Editing a minibinder against N5-carboxyaminoimidazole ribonucleotide mutase

The starting design was a 64-residue minibinder that lay against bacterial N5-carboxyaminoimidazole ribonucleotide mutase, an enzyme of purine biosynthesis, mainly through its second and third helices and the loop between them.

Target sequence: MHNSPIVSIIMGSQSDYETLKYSENICAEFDIPYEIQIISAHRTPKLMFDYAESVKTKGIKVIIAGAGGAAHLPGMVSGLTLVPVLAVPVQSKALNGLDSLLSIVQMPGGIPTATFAIGQAGAVNAALFAIQILAMENDALFKKLEHWRTMKSMNALEGNQIVQEKTRKNQGKQEP

Starting binder: GRSFEEQEEELLEAFDELKKEYPNVADGARDLWKFFFDVFVEEGTLTLEEIKEYLERYFKQMGR

Predicted complex (target, then binder):
């Protein structure tokens, strides 16, 4: 059986990939079947409309959409489908992504777009949130998320142990 | 030919008629479709007729 994608990652331009690759990496880490593509709302509007019409019947459960500057792609797609859109404002040169954020979050009432942090943190968290959504109906995936969080916690504790050992050694060096 | 403003008005009238037939489509979609028109027709990337075709497909899909 081939795994058809259930997460679709889209972005407005090739330059957005430097941010959205962090969403891709998370999906890959969790073995989520995903697709990734560029959809320029301004340059390829027919592709955008056709994409939005097809996502539900293709089996896509969650869309991660990134855009920078006048970042219309996430909002436009979220208005054209009921498949959840998780938006990542990409950092822009002019306003460091504030323009991206405001272009996405200010949608008309009745057309929600879930908007995440600007840049890499937003891309990571959008992908984790997509996985949380999928895990609501997938117990094995939910356990994977629990394990992932446990491993992050253990890594933090190990880091502290390393610091404590270094501190003890330094304090011991003062002994006569 | 029809001015940009006349074309926009024609689109919004088409929206309002479809909204009567499919009342469960969100009210905020009107602002979205006005924005689609303003962007795509002003840039010349879609015609009014093409946008109206997508509008009809949108209502059939979303208004079920």
């Amino acid at each position: 059986m081939h795994n058809s994608p259930i997460v679709s990652i889209i972005m407005g331009s090739q330059s957005d990939y430097e941010t959205l690759k962090y969403s891709e990496n998370i999906c890959a880490e969790f073995d989520i079947p995903y697709e990734i593509q560029i959809i320029s709302a301004h340059r390829t509007p027919k592709l955008m409309f056709d994409y939005a019409e097809s996502v539900k019947t293709k089996g896509i459960k969650v869309i991660i959409a990134g855009a920078g500057g006048a970042a219309h792609l996430p909002g436009m797609v979220s208005g054209l489908t009921l498949v959840p859109v998780l938006a990542v404002p990409v950092q822009s040169k002019a306003l460091n992504g504030l323009d991206s954020l405001l272009s996405i979050v200010q949608m008309p009432g009745g057309i929600p777009t879930a908007t995440f942090a600007i840049g890499q943190a937003g891309a990571v968290n959008a992908a984790l949130f997509a996985i949380q959504i999928l895990a609501m109906e997938n117990d094995a995936l939910f356990k994977k998320l629990e394990h992932w969080r446990t491993m992050k916690s253990m890594n933090a504790l190990e880091g502290n142990q390393i610091v404590q050992e270094k501190t003890r050694k330094n304090q011991g060096k003062q002994e006569p | 030919g029809r001015s940009f403003e006349e074309q926009e008005e024609e689109l919004l009238e088409a929206f309002d008629e479809l909204k009567k037939e499919y009342p469960n489509v969100a009210d905020g979609a009107r602002d979205l479709w006005k924005f689609f028109f303003d962007v795509f027709v002003e840039e010349g990337t879609l015609t009014l007729e093409e946008i109206k075709e997508y509008l009809e497909r949108y209502f059939k899909q979303m208004g079920r």

The binder's helix 2 brought Trp33, Phe35, Phe36 and Phe40 onto a largely nonpolar target surface that included Pro45, Met48, Phe49, Met76 and Leu80. From the loop, Leu46 leaned on target Pro45, Lys46 and Phe49. Helix 3 added packing and salt bridges, pairing Glu50 with target Lys46 and Arg57 with target Asp50 and Glu53. All structures and outcomes here were computed, and none was tested by experiment.

The first mutant, p.Met62Leu, ranked about level with the starting design, which remained the running best. Near the end of helix 3, methionine had touched target Thr81 and Leu82, whereas leucine reached only Leu82. The Thr81 contact seemed to matter little.

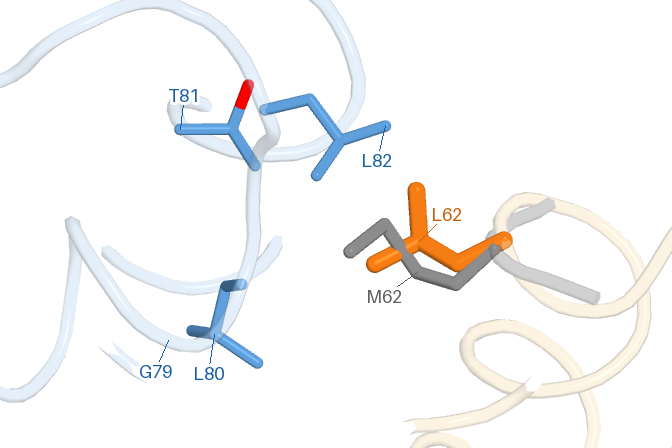
The p.Met62Leu edit beside target Gly79, Leu80, Thr81 and Leu82, with the old side chain gray, the new one orange and target residues blue. Only one of the repeated predictions is pictured each time, with dashes for its possible hydrogen bonds; a bond that most other predictions lack is treated as absent in the text.

With p.Phe40Gln, predicted affinity was far lower. The ring had rested on target Pro45, Met48, Phe49 and Met76. Glutamine hydrogen-bonded to the backbone of target Ala41 but kept only Pro45 from that group. A polar bond was apparently a poor exchange for covering so much hydrophobic surface.

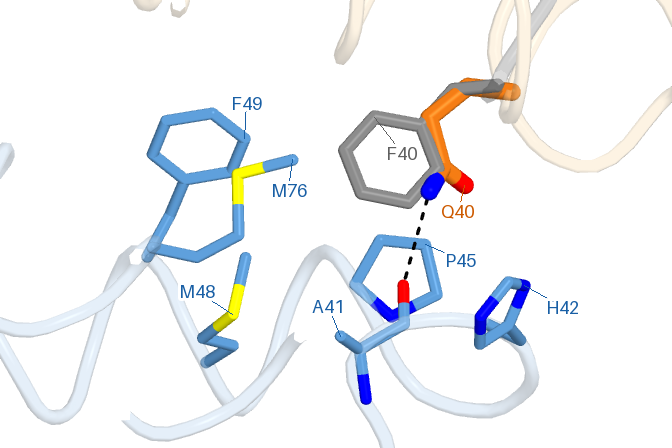
The p.Phe40Gln edit with target Ala41, His42, Pro45, Met48, Phe49 and Met76.

The loop edit p.Leu46Gln ranked far worse than the running best. Glutamine stayed on target Pro45 but let go of Lys46 and Phe49. Nearby, binder Thr45 left Pro45 and binder Glu50 lost its salt bridge, although Gln61 gained packing on target Glu53. Leucine probably both covered the nonpolar patch and steadied its neighbours.

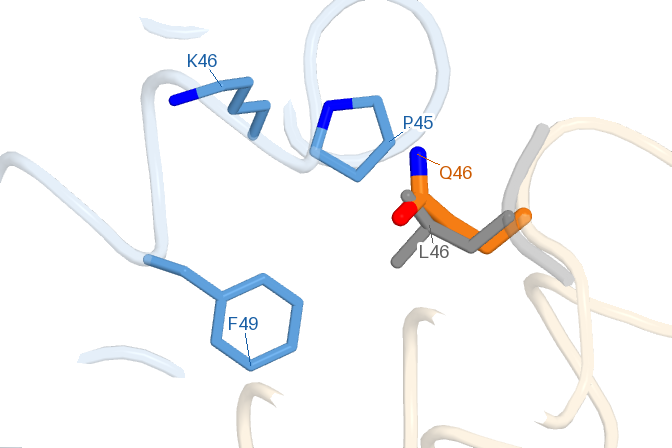
The p.Leu46Gln edit with target Pro45, Lys46 and Phe49.

A mutant combining p.Phe36Leu and p.Glu43Met ranked lower. In helix 2, the smaller leucine still met target Phe49 and Met76 but no longer Leu80. Methionine made no lasting contact where glutamate had packed against and hydrogen-bonded to target His42. Either loss could have been responsible.

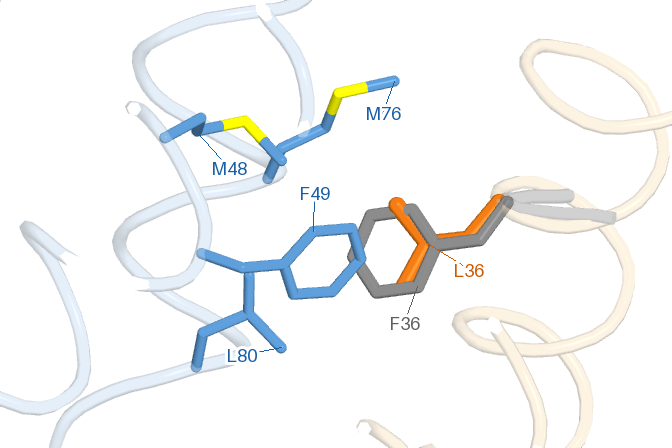
The p.Phe36Leu edit with target Met48, Phe49, Met76 and Leu80.

Together, p.Phe40Trp and p.Leu46Lys ranked far lower. The binder could not be placed reliably, so there were no new contacts to read. Both original residues had packed on target Pro45 and Phe49, and extra bulk or a positive charge beside target Lys46 might have disrupted that fit.

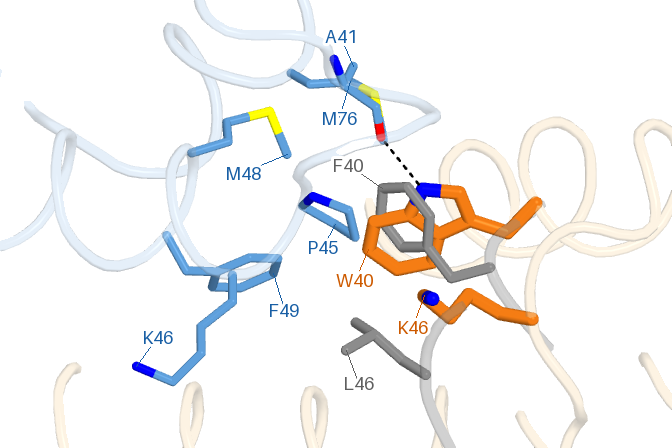
The p.Phe40Trp and p.Leu46Lys edits with target Ala41, Pro45, Lys46, Met48, Phe49 and Met76.

When p.Phe40Trp was paired with p.Tyr54Phe, the mutant ranked worse. Tryptophan kept the old ring's partners and added a hydrogen bond to the target's Ala41 backbone, while Phe54 in helix 3 stayed on target Lys46 and Phe49. Elsewhere, binder Gln61 gained target Glu53, but Trp33 lost target Leu80 and Leu46 lost target Phe49. The larger ring may have displaced its neighbours, though neither edit was tested alone.

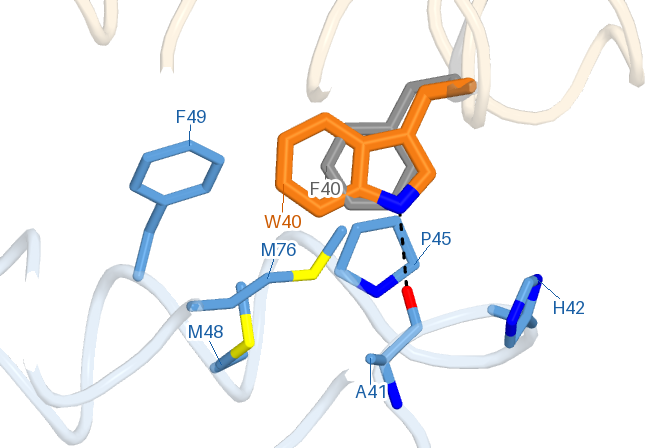
The p.Phe40Trp edit with target Ala41, His42, Pro45, Met48, Phe49 and Met76.

Predicted affinity was lower for p.Asp31Lys with p.Phe40Leu. Lysine touched target Pro108 as aspartate had, but leucine kept only Pro45 and Phe49, giving up Met48 and Met76. Binder Ala26 and Leu46 also lost contact with target Gly110 and Phe49, respectively, while Gln61 picked up target Glu53. Leucine may have been too small, although the charge reversal could also have contributed.

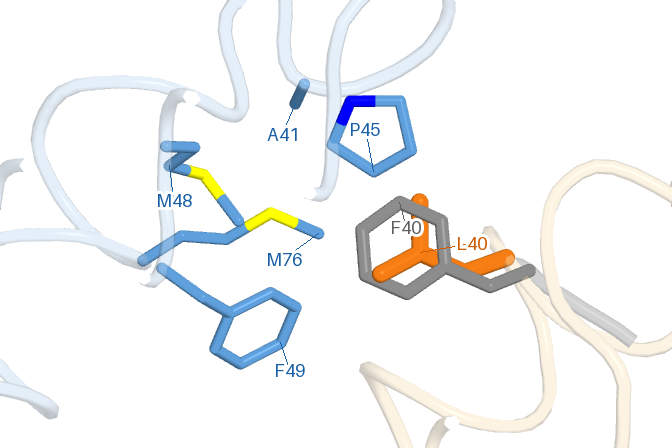
The p.Phe40Leu edit with target Ala41, Pro45, Met48, Phe49 and Met76.

The p.Tyr54Leu mutant ranked about the same as the running best. Leucine held target Phe49 and released Lys46, against which binder Glu50 now packed. Binder Gln61 gained a contact, while Trp33, Thr45 and Leu46 each shed some packing. An aromatic ring thus seemed unnecessary at position 54, and lost contacts did not always mean a lower rank.

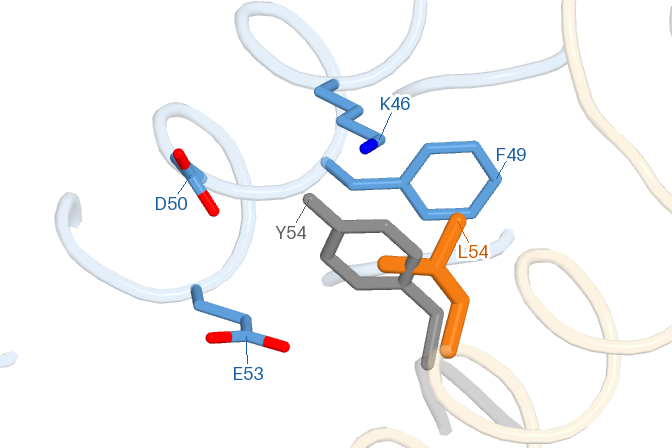
The p.Tyr54Leu edit with target Lys46, Phe49, Asp50 and Glu53.

Combining p.Phe36Val with p.Thr45His gave far lower predicted affinity. No dependable placement emerged. Valine is short and favors helices only weakly, so it may have failed to span target Phe49, Met76 and Leu80. Histidine may equally have crowded the loop where threonine had touched target Pro45.

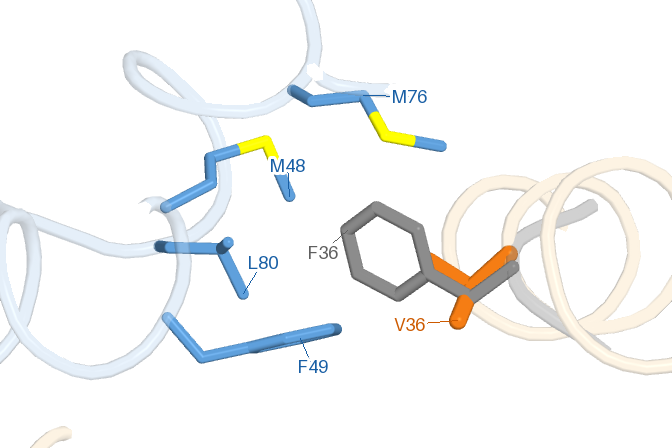
The p.Phe36Val edit with target Met48, Phe49, Met76 and Leu80.

The mutant carrying p.Asp31Tyr and p.Arg57Lys ranked worse. Tyrosine preserved the contact with target Pro108. Lysine paired only with target Glu53, whereas arginine's broad guanidinium group had also engaged Asp50. That lost salt bridge was a plausible cause, but the tyrosine could not be excluded.

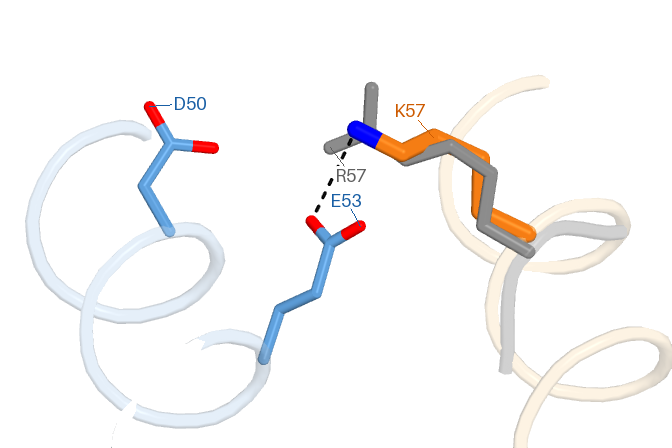
The p.Arg57Lys edit with target Asp50 and Glu53.

On its own, p.Tyr54Asp ranked far lower. The modelled binder had no trustworthy position on the target. Since leucine had been tolerated, the likely trouble was a short, charged side chain against target Phe49 and near acidic Asp50. The starting design was still the running best.

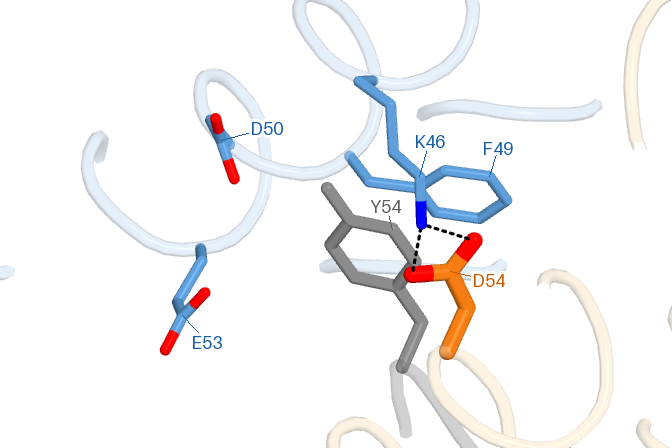
The p.Tyr54Asp edit with target Lys46, Phe49, Asp50 and Glu53.

The p.Gln61Arg mutant ranked better and became the running best. Late in helix 3, glutamine had hydrogen-bonded to the backbone of target Glu53. Arginine instead packed against Glu53 and bonded to the backbone of target Leu80. Its length probably let it connect the two target helices, and its charge may have suited the acidic surroundings, though no salt bridge appeared.

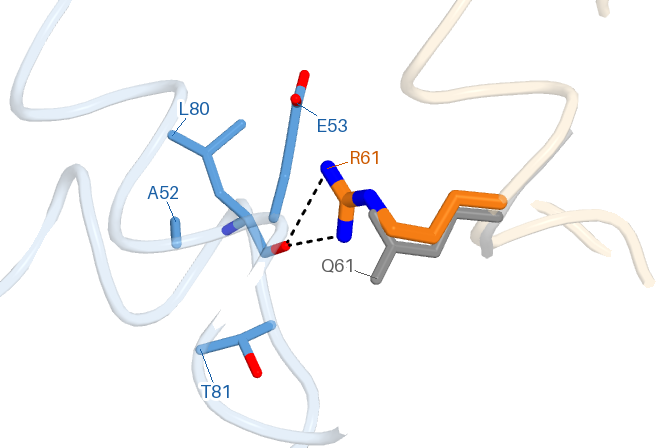
The p.Gln61Arg edit with target Ala52, Glu53, Leu80 and Thr81.

Adding p.Asp31Glu and p.Phe36Met to that design gave higher predicted affinity, and both were carried forward with Arg61 in the new running best. Glutamate still touched target Pro108, and methionine retained target Phe49, Met76 and Leu80, so the contacts did not explain the gain. Flexible methionine might have fitted more comfortably, or glutamate might have favored the helix, but neither edit could be credited separately.

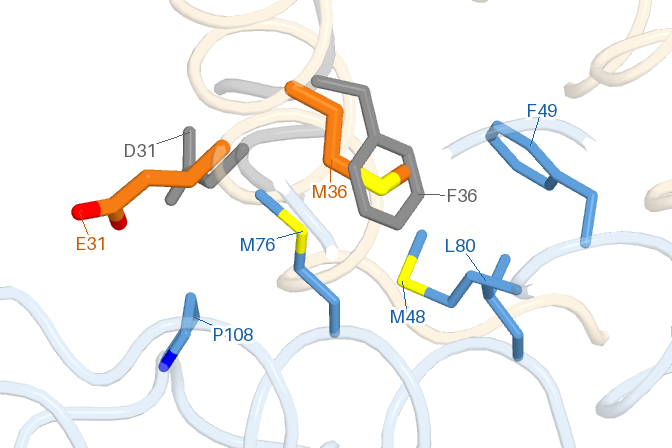
The p.Phe36Met and p.Asp31Glu edits with target Met48, Phe49, Met76, Leu80 and Pro108.

Against this running best, p.Val39Glu left the ranking essentially unchanged and was not kept. Valine in helix 2 had by then been touching target Met76, and glutamate did likewise, presumably through the nonpolar part of its side chain. Binder Glu43 lost its hydrogen bond to target His42 at no evident cost.

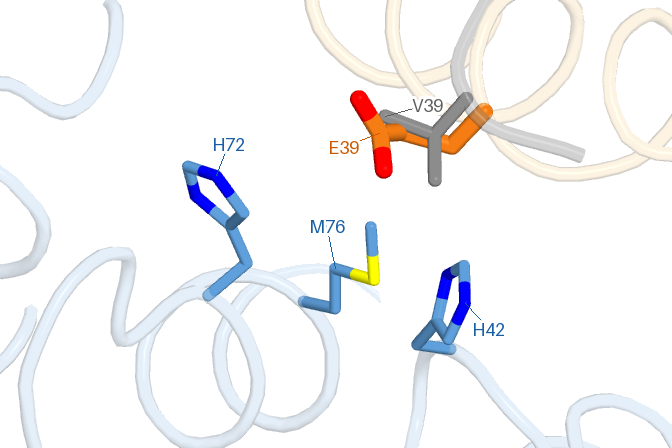
The p.Val39Glu edit with target His42, His72 and Met76.

A mutant with both p.Val39Glu and p.Glu42Gly ranked about level and was also set aside. Here Glu39 packed on target Met76 and hydrogen-bonded to His42, from which binder Glu43 withdrew entirely. One acid seemed able to stand in for the other. Binder position 42 had no persistent target contact before or after.

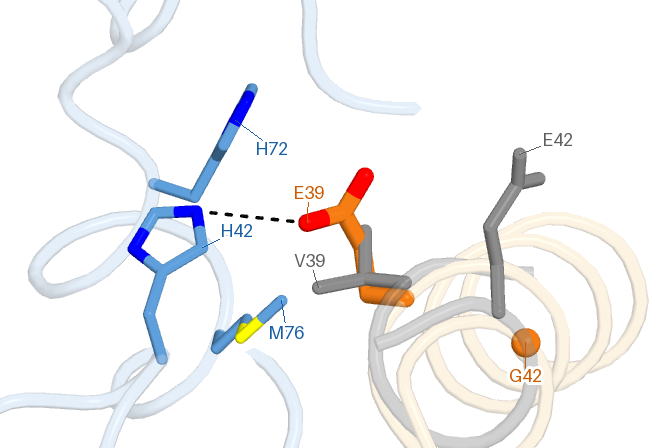
The p.Val39Glu and p.Glu42Gly edits with target His42, His72 and Met76.

Predicted affinity stayed much the same with p.Glu43Asp, so the running best stood. The shorter acid at the end of helix 2 preserved both the packing and the hydrogen bond with target His42, suggesting that exact length mattered little there.

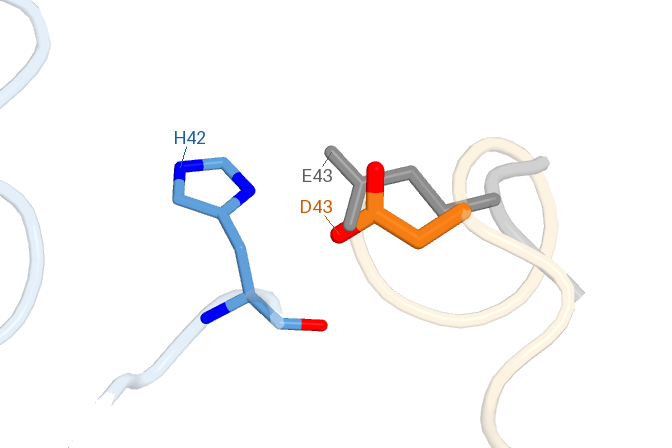
The p.Glu43Asp edit with target His42.

The best design overall carried p.Asp31Glu, p.Phe36Met and p.Gln61Arg. It ranked higher than the start, and its interface was predicted with confidence.

Final binder: GRSFEEQEEELLEAFDELKKEYPNVADGARELWKFMFDVFVEEGTLTLEEIKEYLERYFKRMGR

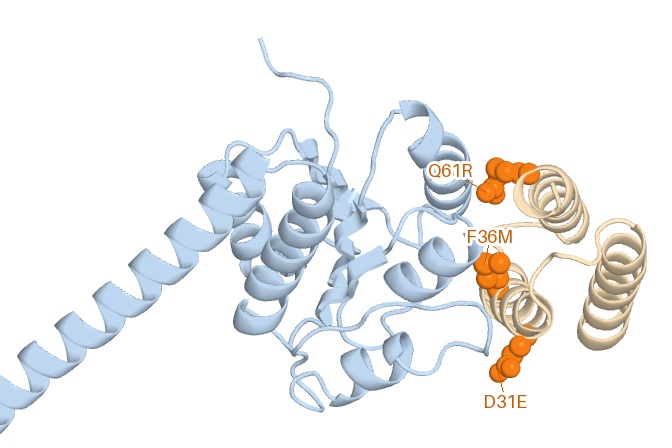
The whole final complex, with the target pale blue, the binder pale orange and side chains that differ from the start shown as orange spheres.

For this target, the predictions favored hydrophobic coverage of Pro45, Met48, Phe49, Met76 and Leu80. On the binder, that meant phenylalanine at 40, leucine at 46, tyrosine or leucine at 54, and a side chain at 36 able to reach target Leu80, with methionine in the best design. Trp33 and Phe35 shared this surface but were never varied. Around it, the predictions favored arginine at 61 and, less certainly, arginine at 57 facing target Asp50 and Glu53. The best design had an acid at 31 and another near target His42, while positions 39, 43 and 62 tolerated the single edits tried. The clearest things to avoid were polar or charged replacements at 40, 46 and 54, even when they offered a new hydrogen bond. Paired edits also cautioned against resizing Phe40 or putting leucine or valine at 36.